The starting design was a 66-residue helical minibinder lying against a CBS domain containing membrane protein from Eubacteriales, or possibly one domain of it. Binding is reported here as computed, and no structure or outcome comes from an experiment.

Target sequence: MNILFFLTPKIEVAYIFDTFTVRQALETLKKRGFSAIPMIDKNGKYIGTVTEGDLLWYVLEHREDDPENFDKVKIKQIVRRKNHCAVRADKKIEELVDLVKNQNFVPVLDDDDRFIGIVTRRVIMQYCTEAMVPNSKGKAIV

Starting design: MTKEEKKKLKRLALKLIIAILASEGMSFKTKEDFIRVFYENSGDIDVSEEQVLALADEVFKLKKEQ

A model of the two together, with the target as the first chain:
């Protein structure tokens, strides 16, 4: 079974550009209520994942700096503490077992390393539960 | 899908479910623990309570094979 079966496509996923400022990233996470967000470059290639923790530690370590620096420092310049490993779209779902142990979502890349979406623990749980114990009444609609 | 292909899919699905639920050091020794951990980690997924109860039965049935 291919990883694309679990894909939440890019059009349905919130992401930021690596040229976002620290303030823009903070406001995006706050507005969306997310704890982490994928970051891509201008060519759509996956750069990494920014977390609330990354931003929290940046803000605390720079609390004596001019607050206007939040409008100048690019998000790609800050230290990221977690590694959100991506997976290629042509891989099998077996590749997800080790990744989901450590990541709430797994970025998915095409053959050109472009970000095409994510696989979340929630989507995996839903499909795997249906595979184990199909609902004979009130089935999920396609 | 053959009988063997269904069996392989169920085993892989079980591994994925357990990997997700065991992450962050979570454990479940009873069906009641499994159900609690499942809902704490699955949020609002589109599955019925009956499916979750049946899933718990399958998980503990398969763990017995060890």

Binder helix 1 made most of the interface, setting L12, A13, L16, I17 and I20 against a largely hydrophobic surface formed by the target's helical stretches I93–K101 and R121–M132. The binder's helix 2, the following loop and helix 3 added contacts from target R122 to N135. Each round mutated the baseline, the best binder so far.

In round 1, Q51Y and L62K, both in helix 3, lowered predicted affinity sharply, leaving no reliable pose. Binder Q51 had hydrogen-bonded to target E130 and the V133 backbone, whereas L62 only grazed target M132. Tyrosine may have fitted poorly in the glutamine's place, though the mutations were not separated.

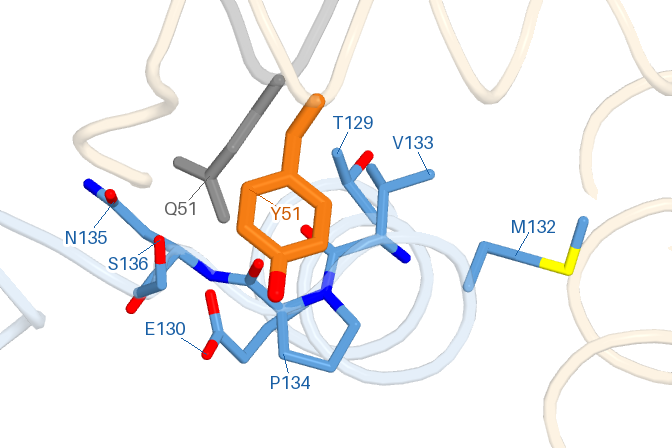
Q51Y laid onto the earlier pose near target E130, V133 and N135, with the old side chain gray, the new one orange and target residues blue. In every panel, a dashed line is a polar contact in that particular model; some don't hold up in repeat predictions, and the text doesn't count them.

Round 2 introduced L14N and I20Q into helix 1, and computed binding went far down. Binder L14 had rested on target M132, and I20 among target V100, R121, I124 and M125. No dependable pose emerged, plausibly because polar amides are costly to bury against nonpolar surface.

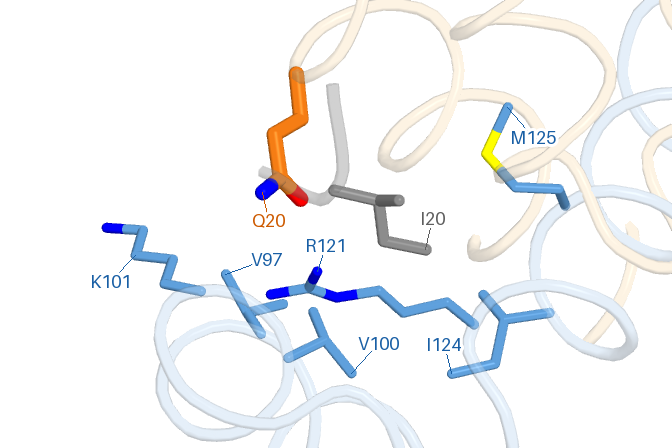
I20Q laid onto the earlier pose beside target V100, R121, I124 and M125.

K10Y with S23E, in round 3, was predicted to bind much worse. In helix 1, K10 had lain against target M132, while S23 touched target K101 and hydrogen-bonded to R121. The variant could not be placed with confidence, so the cause remained unclear.

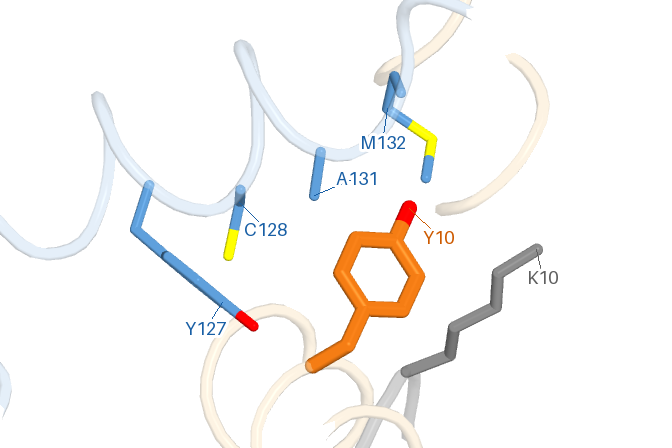
K10Y with target Y127, C128, A131 and M132.

Round 4 paired A13F with E24N and was predicted to improve binding greatly. Midway along helix 1, A13 had reached only target C128 and M132. Phenylalanine kept these and extended to target M1, I93, Y127, A131 and V142, while binder L9 and K10 also gained contact with V142. Binder position 24 merely brushed the target before and after, so the ring filling a hydrophobic hollow was the likelier explanation, although it was not tested alone. Both mutations entered the baseline.

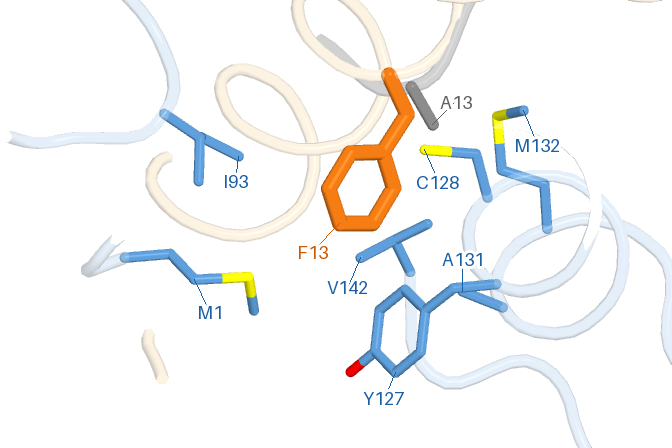
A13F among target M1, I93, Y127, C128, A131, M132 and V142.

Predicted affinity fell steeply with L9E and I20W in round 5, and the pose became uncertain. Glutamate put a charge where binder L9 had met the nonpolar target residues M1 and V142. Tryptophan may also have been too large for the site that held binder I20.

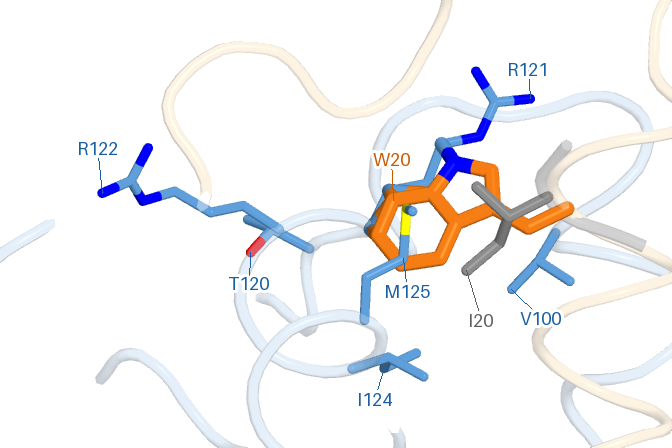
I20W near target V100, R121, I124 and M125.

In round 6, K6L and I20N were predicted to impair binding severely. Binder K6, early in helix 1, had scarcely reached target I141 and V142. With no credible pose to inspect, suspicion fell mainly on asparagine, a polar replacement for a well-embedded isoleucine.

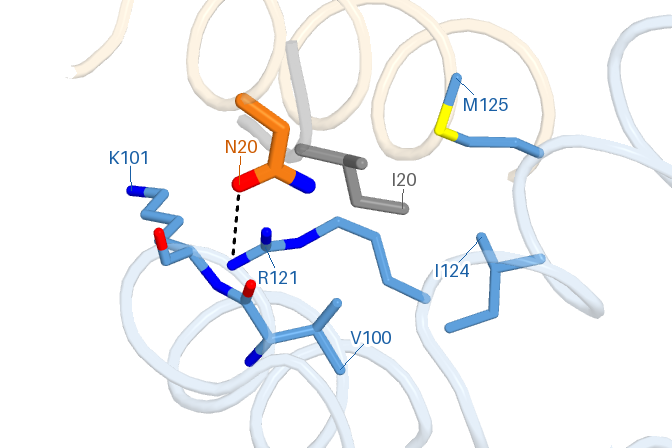
I20N beside target V100, R121, I124 and M125.

Round 7 combined K10E and I20L, and computed binding dropped markedly. Leucine kept the isoleucine's partners and added a backbone hydrogen bond to target R121. Binder E10 still touched target M132, but positions 9, 10 and 13 all lost target V142, and the salt bridge from binder D44 to target R122 broke. The charge reversal may have displaced the target's tail, though leucine's different branching could also have mattered.

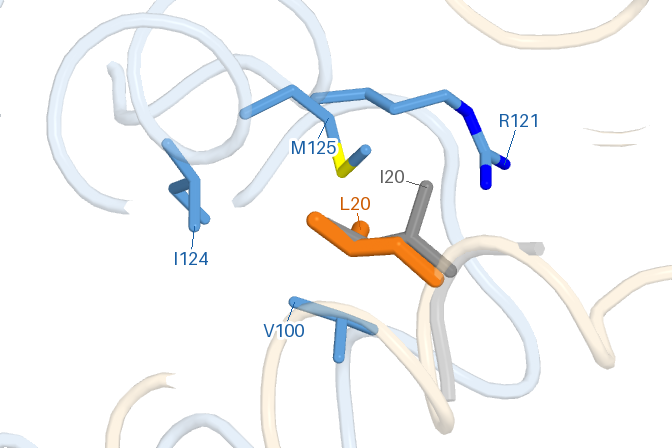
I20L against target V100, R121, I124 and M125.

With L9Y and I20A, round 8 was predicted to bind worse. Binder Y9 hydrogen-bonded to the backbone of target M1 but lost V142. A20 retained only target R121, giving up V100, I124 and M125, which suggested that alanine left the site underfilled. A new salt bridge from binder K8 to target E94 did not make up the difference.

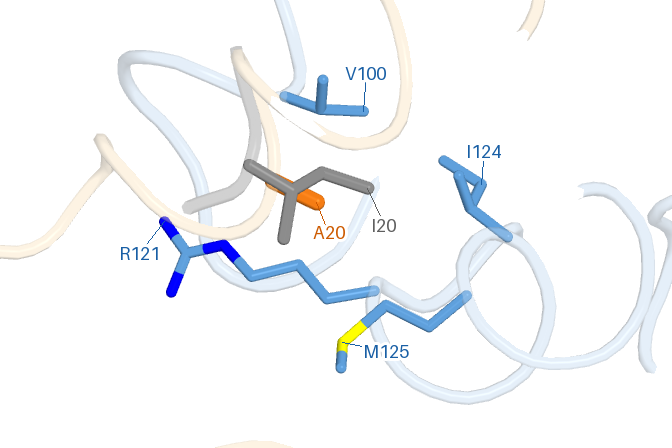
I20A with target V100, R121, I124 and M125.

K10S and L21I lowered predicted affinity in round 9. Binder S10 still met target M132 and V142, and I21, further along helix 1, still met target M125, so the contacts did not explain the decline. Both new residues favor helices less than those they replaced, which may have contributed.

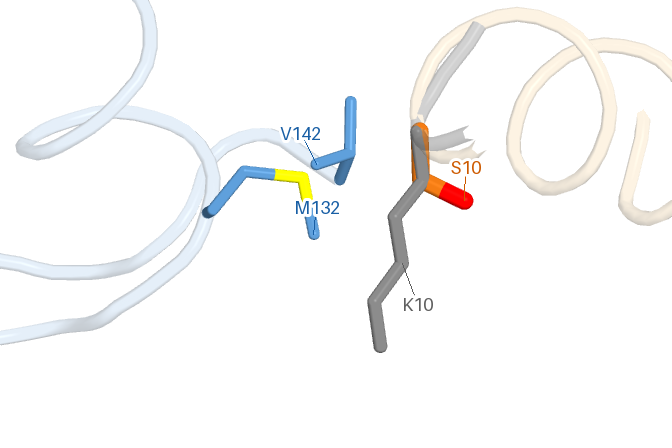
K10S beside target M132 and V142.

Round 10 brought K6D and I45W, and computed binding went down heavily, with no trustworthy pose. Binder K6 was peripheral, while I45 in the loop had leaned on target R122. A bulky indole there might have crowded the interface.

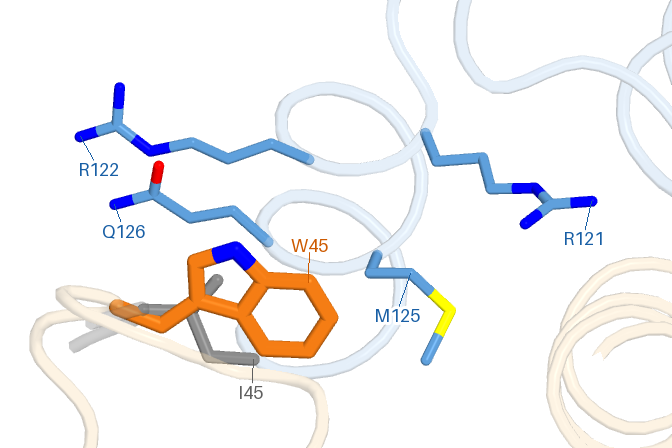
I45W near target R121, R122, M125 and Q126.

In round 11, K6R and I20R were predicted to bind far worse, and the binder's placement was unresolved. The mutation at position 6 was conservative. The other put a positive charge into a hydrophobic site beside target R121, making it the more probable cause.

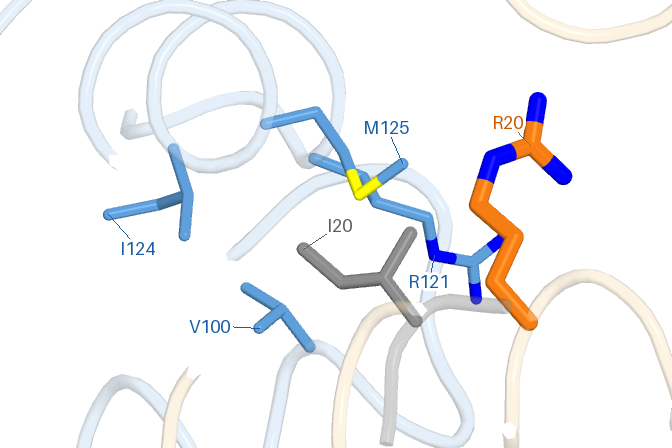
I20R with target V100, R121, I124 and M125.

Predicted affinity fell in round 12, which carried D46Y and Q51L. In the binder loop, Y46 lost the backbone hydrogen bond that D46 had made to target Q126. Binder L51 touched target T129 and V133 but could not replace the glutamine's hydrogen bonds. Neighboring binder residues I45, V47 and A54 also lost contacts, suggesting that this flank had shifted.

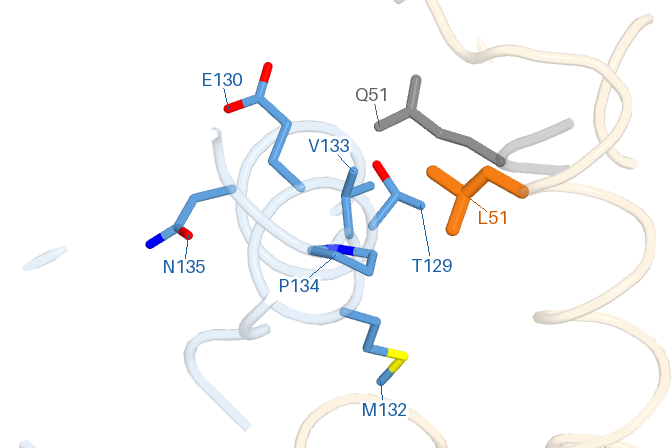
Q51L near target T129, E130, V133 and N135.

L9Q and I17M, in round 13, were predicted to impair binding. Binder Q9 hardly reached target M1, and positions 9, 10 and 13 again lost target V142. In the middle of helix 1, M17 kept target M125 but not C128. Both mutations appeared to loosen the hydrophobic fit.

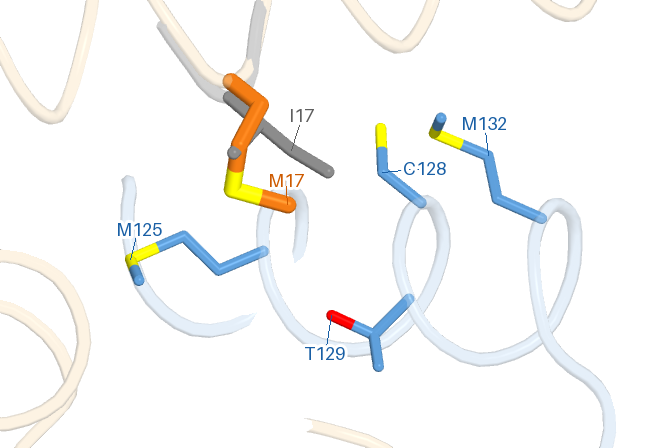
I17M beside target M125 and C128.

Round 14 tested L14W and S23E, and computed binding stayed about level, so the baseline was retained. Binder W14 only skimmed target M132, while E23 exchanged the serine's hydrogen bond to target R121 for a salt bridge. Elsewhere, binder D44 lost its salt bridge and Q51 its hydrogen bonds, so gains and losses may have canceled. This tolerance of S23E hinted that K10Y had been the problem in round 3, although the baselines differed.

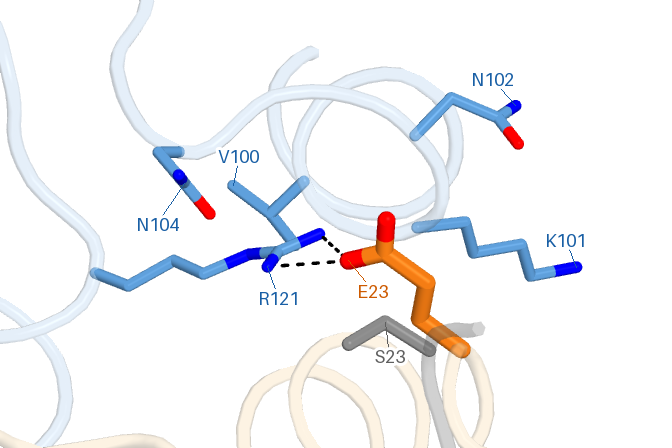
S23E near target K101 and R121.

With I17F and Q51I in round 15, predicted affinity fell a long way and no convincing pose remained. Phenylalanine may have been too bulky where binder I17 met target M125 and C128. Isoleucine, for its part, removed the amide facing target E130 and is a poorer helix former than glutamine.

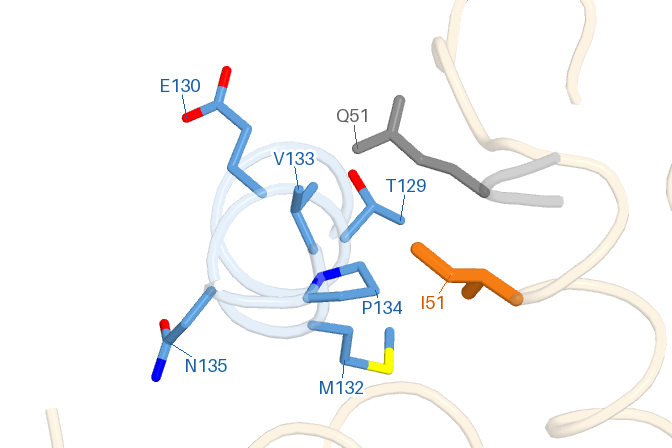
Q51I near target E130, V133 and N135.

Round 16 introduced A22E and F38H, and computed binding went up. In helix 2, histidine preserved the phenylalanine's contact with target M125 and added a hydrogen bond to T129, as suits a ring that can meet both nonpolar and hydroxyl groups. The binder's backbone hydrogen bond to target Q126 passed from D46 to S42. Position 22 in helix 1 had no lasting target contact in either form, which pointed to H38 without isolating it. Both mutations were carried forward.

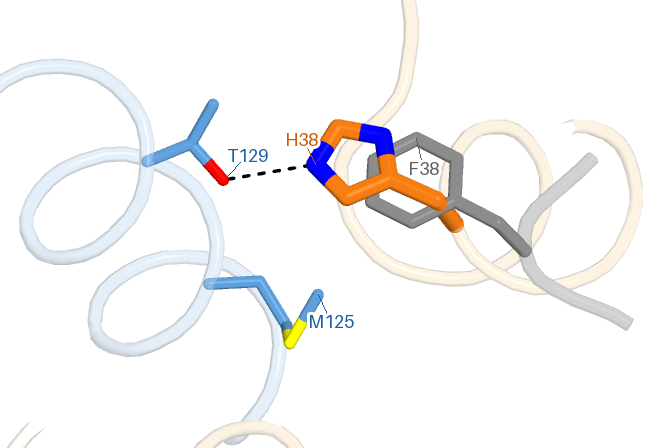
F38H with target M125 and T129.

G43P and V47L, both in the loop, were predicted to impair binding strongly in round 17. Binder L47 touched target T129 as valine had, while P43 lost the glycine's faint contact with target R122. Binder H38 lost target M125 and S42 lost its bond to Q126, consistent with a rigid proline distorting the loop.

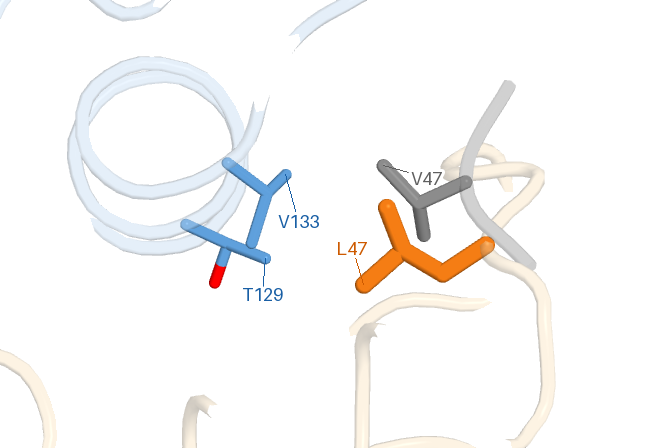
V47L beside target T129 and V133.

In round 18, S23G with V47L was predicted to bind better. Glycine gave up the serine's hydrogen bond to target R121, but neighboring binder E22 now formed a salt bridge with target K101, perhaps because it had room to approach. Binder L47 reached target V133 as well as T129, and N41 gained target M125. This pair joined the baseline, and its success implicated G43P in the previous round's decline.

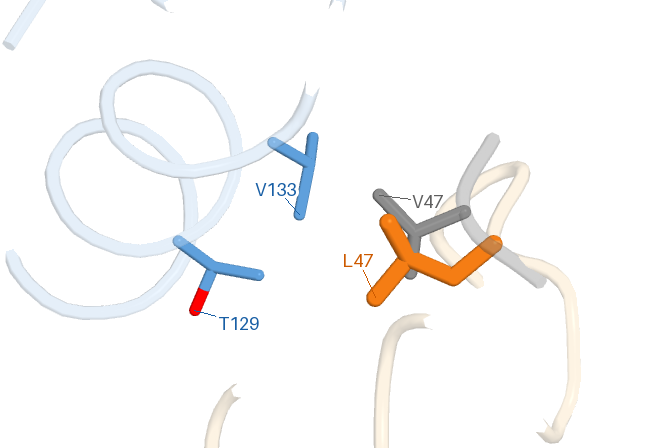
V47L against target T129 and V133.

Round 19 paired I20W with L55F, and predicted affinity fell sharply, without a well-defined pose. Both put large rings in place of aliphatic side chains, binder I20 lying beside target I124 and M125, and L55 of helix 3 against target T129 and M132. Crowding at either site was plausible.

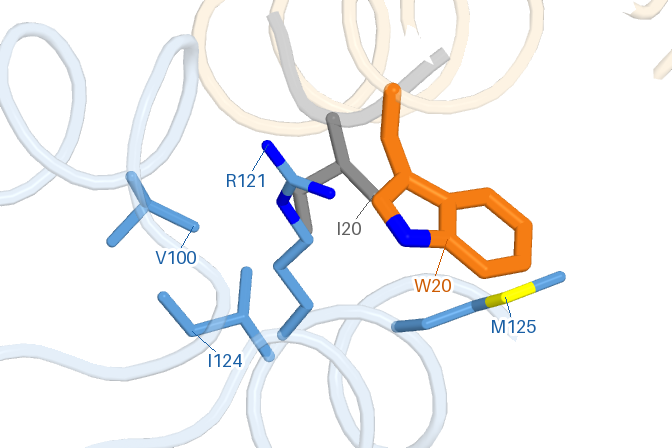
I20W among target V100, R121, I124 and M125.

The best design was that of round 18, carrying A13F, A22E, S23G, E24N, F38H and V47L. It had a confidently modelled interface and was predicted to bind far better than the start.

Final design: MTKEEKKKLKRLFLKLIIAILEGNGMSFKTKEDFIRVHYENSGDIDLSEEQVLALADEVFKLKKEQ

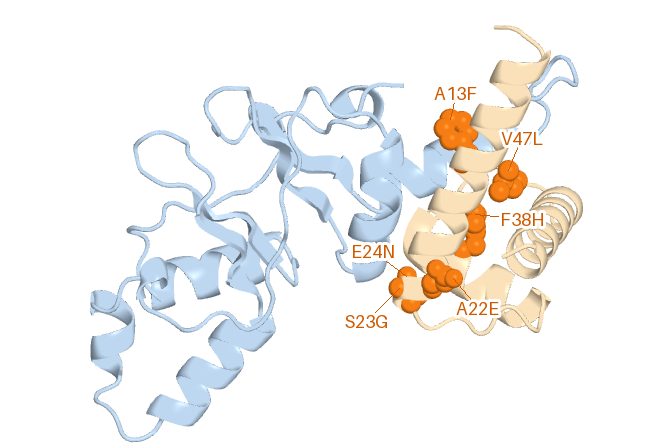
The final complex, with the target pale blue, the binder pale orange and side chains that differ from the start as orange spheres.

Overall, the predictions favored a hydrophobic face on binder helix 1, with phenylalanine at position 13 between target I93, Y127, C128 and M132, flanked by L9, L12, L16 and I17. Isoleucine was preferred at binder position 20, against target V100, I124 and M125. Every smaller, larger, polar or isomeric replacement there accompanied weaker predicted binding, though always alongside a second mutation. Around this core, the models favored binder H38 hydrogen-bonding to target T129, E22 pairing with target K101 next to a glycine at 23, and L47 reaching target V133, with K10 and Q51 left in place. They argued against polar groups at binder positions 9 and 20, extra bulk at 17 and 20, and proline at 43 in the loop.